Engineer: The binder covers a stretch of strands, and the helices beside them, on the bacterial large ribosomal subunit protein bL17. The target is: MYHYKLGRRKDHREAMLRNLVTSLLKEGKIITTEARGKSAKAVAEKLITLAKNDTLHNRRQALAYLYEENVVRKLFKEIGPKYADRPGGYTRIVKIGPRRGDGAMMVLVELL

The starting nanobody is: QVQLVESGGGLVQPGGSLRLSCAASGIDFDFTVAGWYRQAPGKQRELVARSLSGRILEYADSVKGRFTISRDNDKSTVYLQMNSLKPEDTAVYYCNILAPILYDDGDRISWGQGTQVTVSS

Predicted structure:
């Protein structure tokens, strides 16, 4: 998992992904390109699984990734418990359509 | 700066109709998800209807067949036609617009101030 890299690389792509995941967990939905949406879905679902067990260690892992402490609190207090009985599949992706310009497929990513 | 202005709420008898409008400024409606949520006293805000860019429409089960969402992207406006209104539809109705996140510019979600709909005899 790339979250552990000893990267010298301040990748705008990584910053964008953290922003997308933070926004997805904060508001329950985001719109972005399909490639970014799939990545955000994968990370968000790992964090939701982590949040099913509310421990200091798990909160610290989420704090290291998410930009907003209030979103971490929501993740552990509301989101994780909501999906406690579900083994996975906490989000969905809905295709909206190709954007003009480059034709990239735009998607909605949403918590179920 | 995005601004949303809801209108069209009011008091209506059961079986009546209302049309809500939400005019947006400062936002491009391309590839937005625009919709209506409602919140009754003591309840959580719930989705009523939404329109995804590209004509995908979604409705809460409780309003299917009675409510119709539409949008005019050229006027940056989303509408909710509410027919056959029931007392349980009484709530504050909020417009919500979600725009794409294409840069590290934070959340792209906007809420209106709400418009009261009261269905009572």
């Amino acid at each position: 998992m790339y979250h552990y890299k000893l990267g010298r690389r301040k990748d705008h792509r990584e910053a964008m992904l953290r922003n997308l995941v933070t926004s997805l967990l904060k508001e329950g939905k985001i719109i972005t390109t399909e490639a970014r949406g799939k990545s955000a879905k994968a990370v968000a679902e790992k964090l939701i699984t982590l949040a099913k067990n509310d421990t200091l260690h798990n909160r610290r892992q989420a704090l290291a990734y998410l930009y907003e402490e209030n979103v971490v609190r929501k993740l552990f207090k509301e989101i994780g418990p909501k999906y406690a009985d579900r083994p996975g599949g906490y989000t969905r992706i809905v295709k909206i359509g190709p954007r003009r310009g480059d034709g990239a497929m735009m998607v909605l990513v949403e918590l179920l | 700066q995005v601004q949303l202005v809801e209108s069209g709420g009011g008091l209506v008898q059961p079986g009546g109709s209302l049309r809500l409008s939400c005019a947006a400024s400062g936002i491009d409606f391309d590839f937005t998800v625009a919709g209506w949520y409602r919140q009754a006293p003591g309840k959580q805000r719930e989705l009523v209807a939404r329109s995804l860019s590209g004509r995908i429409l979604e409705y809460a089960d409780s309003v299917k067949g009675r409510f119709t969402i539409s949008r005019d992207n050229d006027k940056s406006t989303v509408y909710l036609q509410m027919n056959s209104l029931k007392p349980e539809d009484t709530a504050v109705y909020y417009c919500n617009i979600l725009a794409p996140i294409l840069y590290d510019d934070g959340d792209r979600i906007s809420w209106g101030q709400g418009t009261q709909v009261t269905v009572s005899s």

What is that surface like?

Analyst: Target I31, V94, I96, M106 and L108 form a hydrophobic patch, bordered by charged residues such as K29, R36, R92 and E110. Numbering is sequential along each chain, not an antibody scheme. Every structure and change in binding here is computed, and none is measured.

Engineer: The first variant combines F31I in CDR1, S53T in CDR2 and D107S in CDR3. What do the old residues touch?

Analyst: F31 lies against target I96 through R99 and M106, while S53 grazes I96. D107 bonds to target S23 and K26 but sits near the acidic E27 and E68. The predicted effect is positive, and this becomes the baseline. In a shifted pose, binder I31 and T53 both meet target I96, and S107 hydrogen-bonds to the backbone of target I31. Binder D105 gains target M16, T32 and R36, while binder I101 loses its packing. Relief of charge repulsion may help, but no swap is isolated.

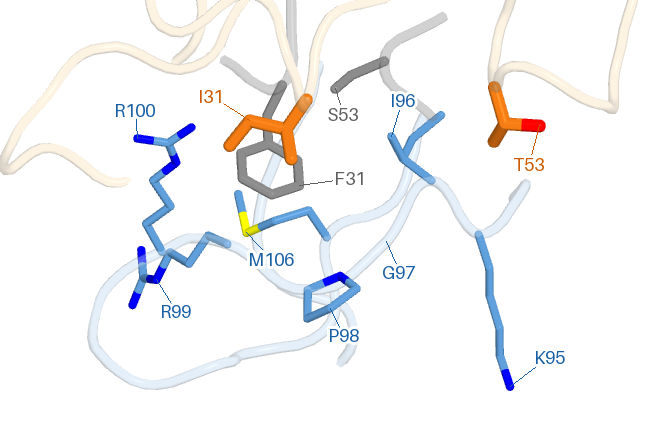
F31I and S53T near target I96, R99 and M106, with old side chains gray, new ones orange and target residues blue. In every panel, a dashed line is a polar contact in that particular model; a bond that most other predictions lack is treated as absent in the text.

Engineer: What about R50I in CDR2 with I109T in CDR3?

Analyst: R50 forms a salt bridge with target E110, despite the positive K29 and R92 nearby, and I109 rests on target E27 and K29. By the model, this variant is far less likely to bind. Both replacements hardly reach the target, the pose moves, and binder Y37 loses its hydrogen bond to K29. The lost bridge and lost packing could each contribute.

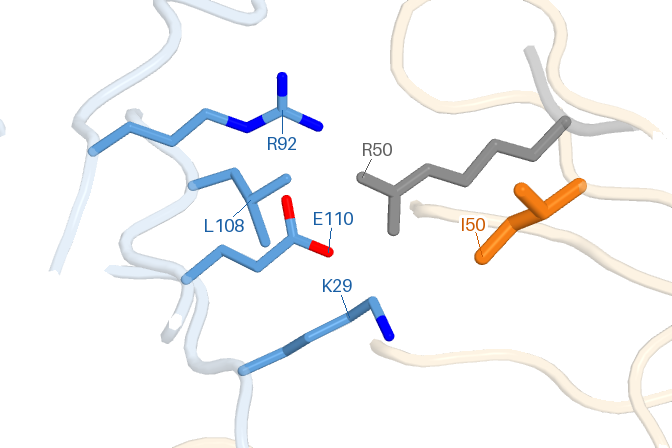
R50I among target K29, R92, L108 and E110.

Engineer: And D28Y in CDR1 with L98V in CDR3?

Analyst: D28 only brushes target R100, whereas L98 nestles against target K29, I30 and I31. The predicted effect is strongly negative. Y28 packs against R100, but the shorter V98 no longer reaches I30. That may loosen the center of the interface, though the tyrosine could share the blame.

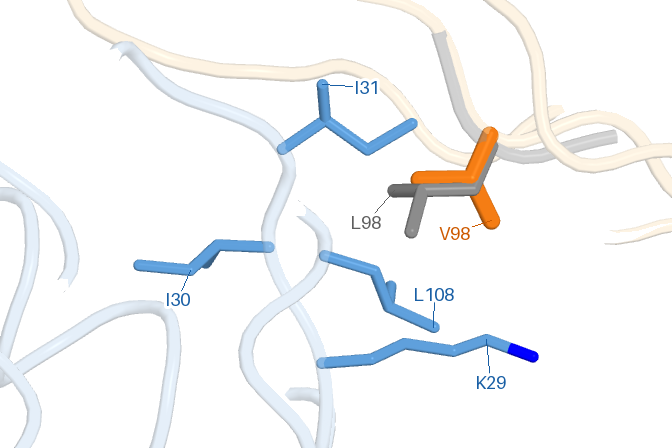
L98V beside target K29, I30, I31 and L108.

Engineer: Suppose CDR3 takes L98G, S107D and I109D together.

Analyst: L98 and S107 both contact target I30 and I31, and I109 leans on target E27 and K29. Binding becomes much less likely, by the model, with no reliable pose to inspect. Plausibly, removing two hydrophobic side chains and adding two acids near E27 costs too much.

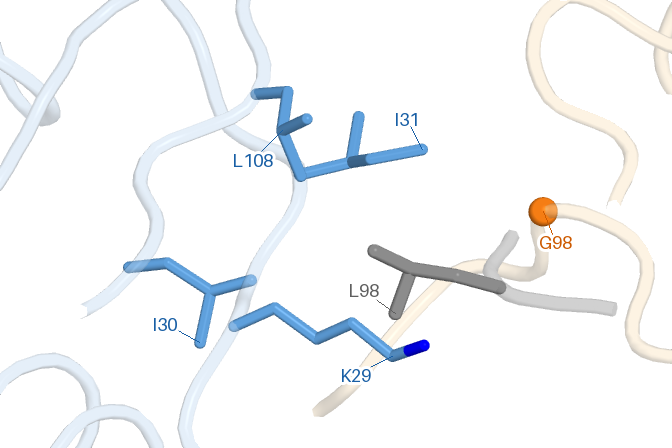
L98G laid onto the baseline pose, with target K29, I30, I31 and L108.

Engineer: How does D28Y fare alongside P100S in CDR3?

Analyst: D28 sits at the fringe by target R100, and P100 fits against target I31 and M106. Here the predicted effect is large and negative. Y28 finds no lasting contact, and S100 only skims its two partners. A small polar side chain probably covers that hydrophobic spot poorly, although the tyrosine again confounds the reading.

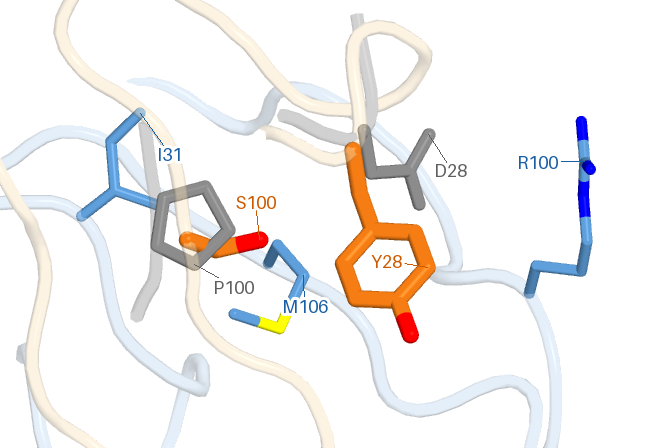
P100S and D28Y with target I31, R100 and M106.

Engineer: What happens with D105I and I109R, both in CDR3?

Analyst: D105 packs against target M16, salt-bridges to R36 and hydrogen-bonds through backbone to target T32. I109 covers target E27 and K29. The model makes this variant less likely to bind. I105 lies along target M16, N19 and L20 without those polar links, and R109 brings positive charge near K29. Either could outweigh a new hydrogen bond from binder D28 to the backbone of target R100.

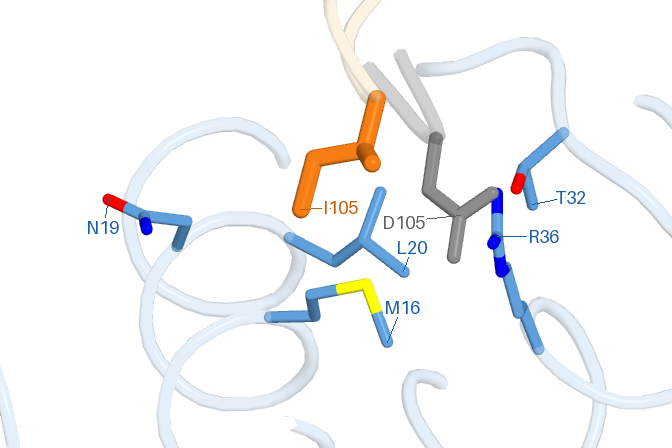
D105I among target M16, N19, L20, T32 and R36.

Engineer: And N96Y alone, at the base of CDR3?

Analyst: N96 hydrogen-bonds to target K29. The predicted effect is about neutral, so the baseline stays. Y96 packs against K29 instead, and binder D28 bonds to the backbone of target R100. Meanwhile binder Y37 and I109 lose K29, and D105 loses target T32. Gains and losses may roughly cancel.

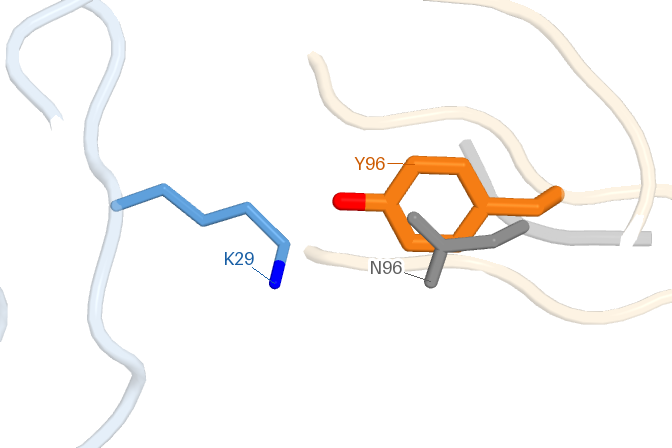
N96Y next to target K29.

Engineer: How about R50Y, D105L and S107F?

Analyst: R50 and D105 hold salt bridges to target E110 and R36, and S107 bonds to the backbone of target I31. This combination is far less likely to bind, by the model, and yields no trustworthy pose. Hydrophobic bulk presumably cannot replace those polar links, but their separate costs are unknown.

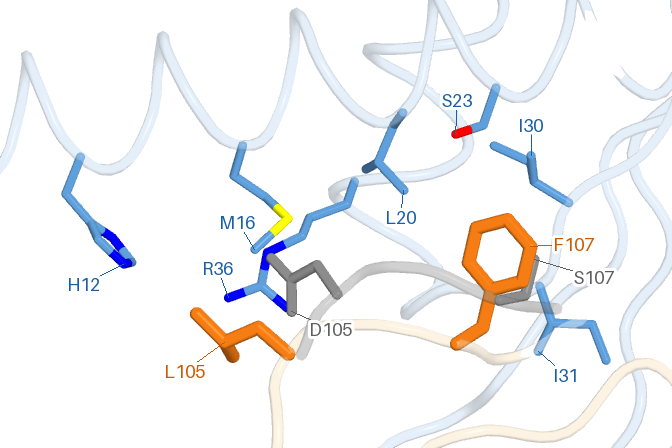
D105L and S107F near target M16, L20, I30, I31 and R36.

Engineer: What does T32S in CDR1 do?

Analyst: Binder T32 makes only glancing contact with target I31. The predicted effect is positive, and the swap joins the baseline. Serine touches that residue just as lightly, so the contacts do not explain the gain. Dropping a methyl group might let the loop settle differently.

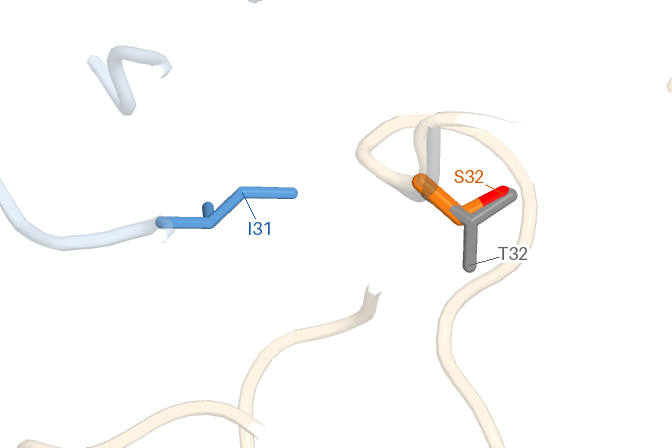
Binder T32S beside target I31.

Engineer: What if I31F and S107D restore two starting residues?

Analyst: Binder I31 now sits against target I96, R99 and M106, while S107 packs against target I31 and bonds to its backbone. The predicted effect is sharply negative, and no dependable pose emerges. This suggests that at least one of the two residues being replaced matters, without showing which.

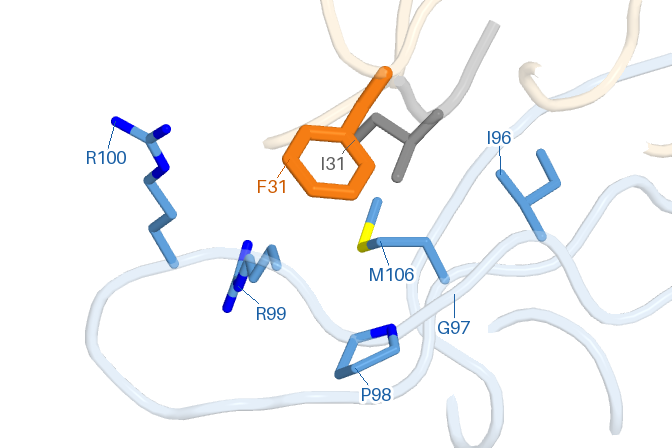
Binder I31F by target I96 through R100 and M106.

Engineer: Take D28E, I31V and I109Q together.

Analyst: D28 grazes target R100, binder I31 meets target I96, R99 and M106, and I109 lies over target E27 and K29. By the model, the variant is less likely to bind. V31 keeps the same partners, E28 hydrogen-bonds to the R100 backbone, and Q109 to K29. However, binder L52 slides from target V94 and L108 onto I96, which T53 loses. The added hydrogen bonds apparently do not repay the disturbed packing.

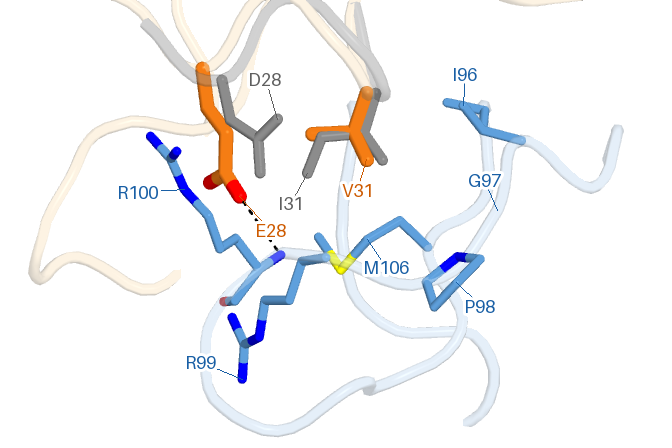
Binder I31V and D28E near target I96, R99, R100 and M106.

Engineer: What about P100A by itself?

Analyst: The proline ring rests on target I31 and M106. The predicted effect is negative. Alanine scarcely reaches either residue, much like serine earlier. With this swap isolated, the proline evidently contributes, probably through packing and perhaps by stiffening CDR3.

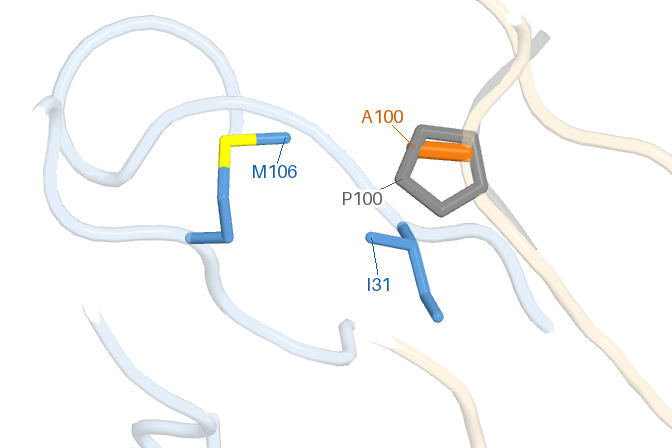
P100A with target I31 and M106.

Engineer: And D28N, R50Q and L98F?

Analyst: D28 is marginal at target R100, R50 pairs with target E110, and L98 contacts target K29, I30 and I31. This variant is much less likely to bind, by the model. N28 stays marginal, and F98 adds target L108, but Q50 loses the salt bridge. Binder D105 also loses M16 and its bridge to R36, and S107 stops packing on target I31. The larger ring may displace CDR3, though the missing arginine could matter as much.

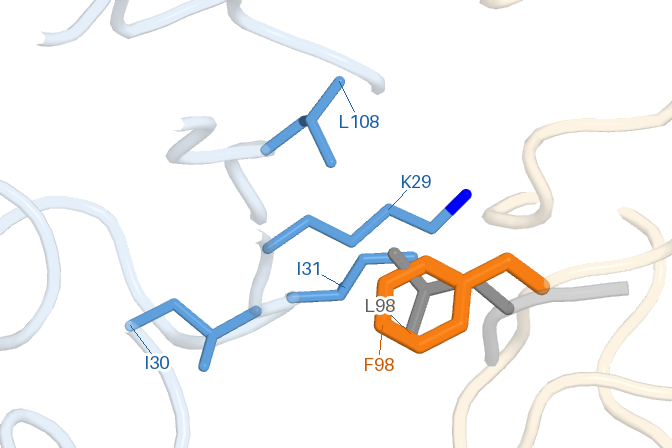
L98F against target K29, I30, I31 and L108.

Engineer: How do L52I in CDR2 and L102P in CDR3 fare?

Analyst: L52 covers target V94 and L108, while L102 has no persistent contact in this baseline. The predicted effect is positive, and both swaps carry forward. I52 keeps the same partners and P102 gains none, so contacts offer no explanation. Isoleucine might fit better, or proline might steady the loop.

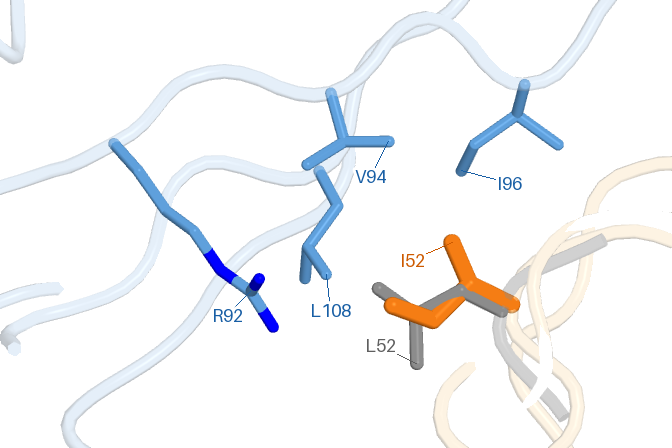
L52I near target R92, V94, I96 and L108.

Engineer: What does P100A do on this baseline?

Analyst: P100 still sits against target I31 and M106. Again the swap leaves the design less likely to bind, by the model. Alanine barely meets either partner, and a new contact from binder I31 to target G97 does not appear to compensate.

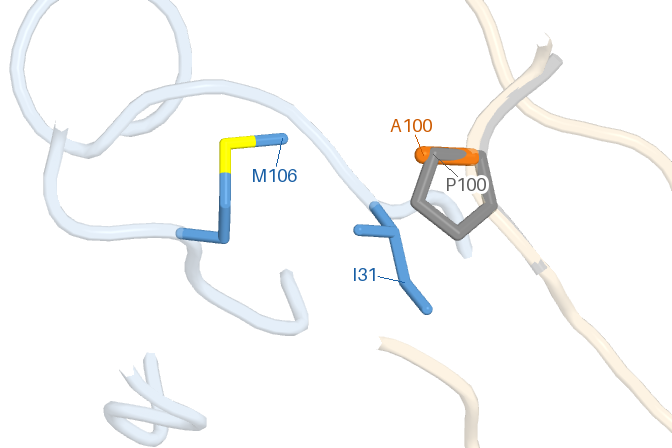
P100A beside target I31 and M106.

Engineer: And I56L in CDR2?

Analyst: I56 brushes target V94 and K95. Predicted binding is essentially unchanged, and the baseline stands. L56 grazes only V94, and binder I52 loses its packing there. This edge position seems to tolerate either isomer.

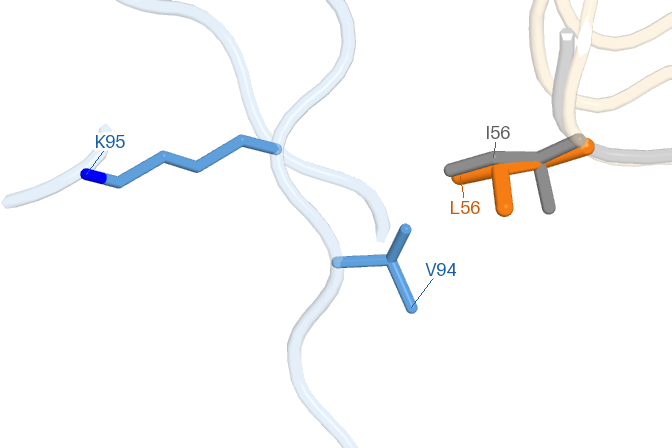
I56L near target V94 and K95.

Engineer: Which design comes out best overall?

Analyst: The one carrying F31I, T32S, L52I, S53T, L102P and D107S. By the model, it is far more likely to bind than the start, with a confidently predicted interface. Its sequence is: QVQLVESGGGLVQPGGSLRLSCAASGIDFDISVAGWYRQAPGKQRELVARSITGRILEYADSVKGRFTISRDNDKSTVYLQMNSLKPEDTAVYYCNILAPIPYDDGSRISWGQGTQVTVSS

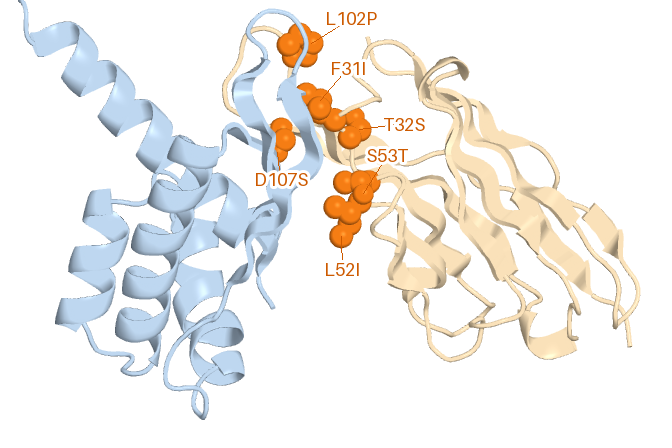
The final complex, with the target pale blue, the binder pale orange and side chains that differ from the start as orange spheres.

Engineer: So what does this target want from a binder?

Analyst: The predictions favor medium-sized hydrophobic side chains over the strands: binder L98 and P100 around target I31, binder I31 and T53 on target I96, I52 on V94 and L108, and I109 across E27 and K29. Around them, they favor binder R50 and D105 paired with target E110 and R36, and a small, neutral S107 bonding to the backbone of target I31. Binder E58 with target R92, and Y37 with K29, complete the rim but were never swapped.

The clearest single-swap evidence supports keeping proline at 100 and serine at 32, while 56 and 96 allow some variation. The combined swaps argue, less directly, against resizing L98, putting an acid at 107 or a polar residue at 109, and giving up the salt bridges for extra hydrophobic contact.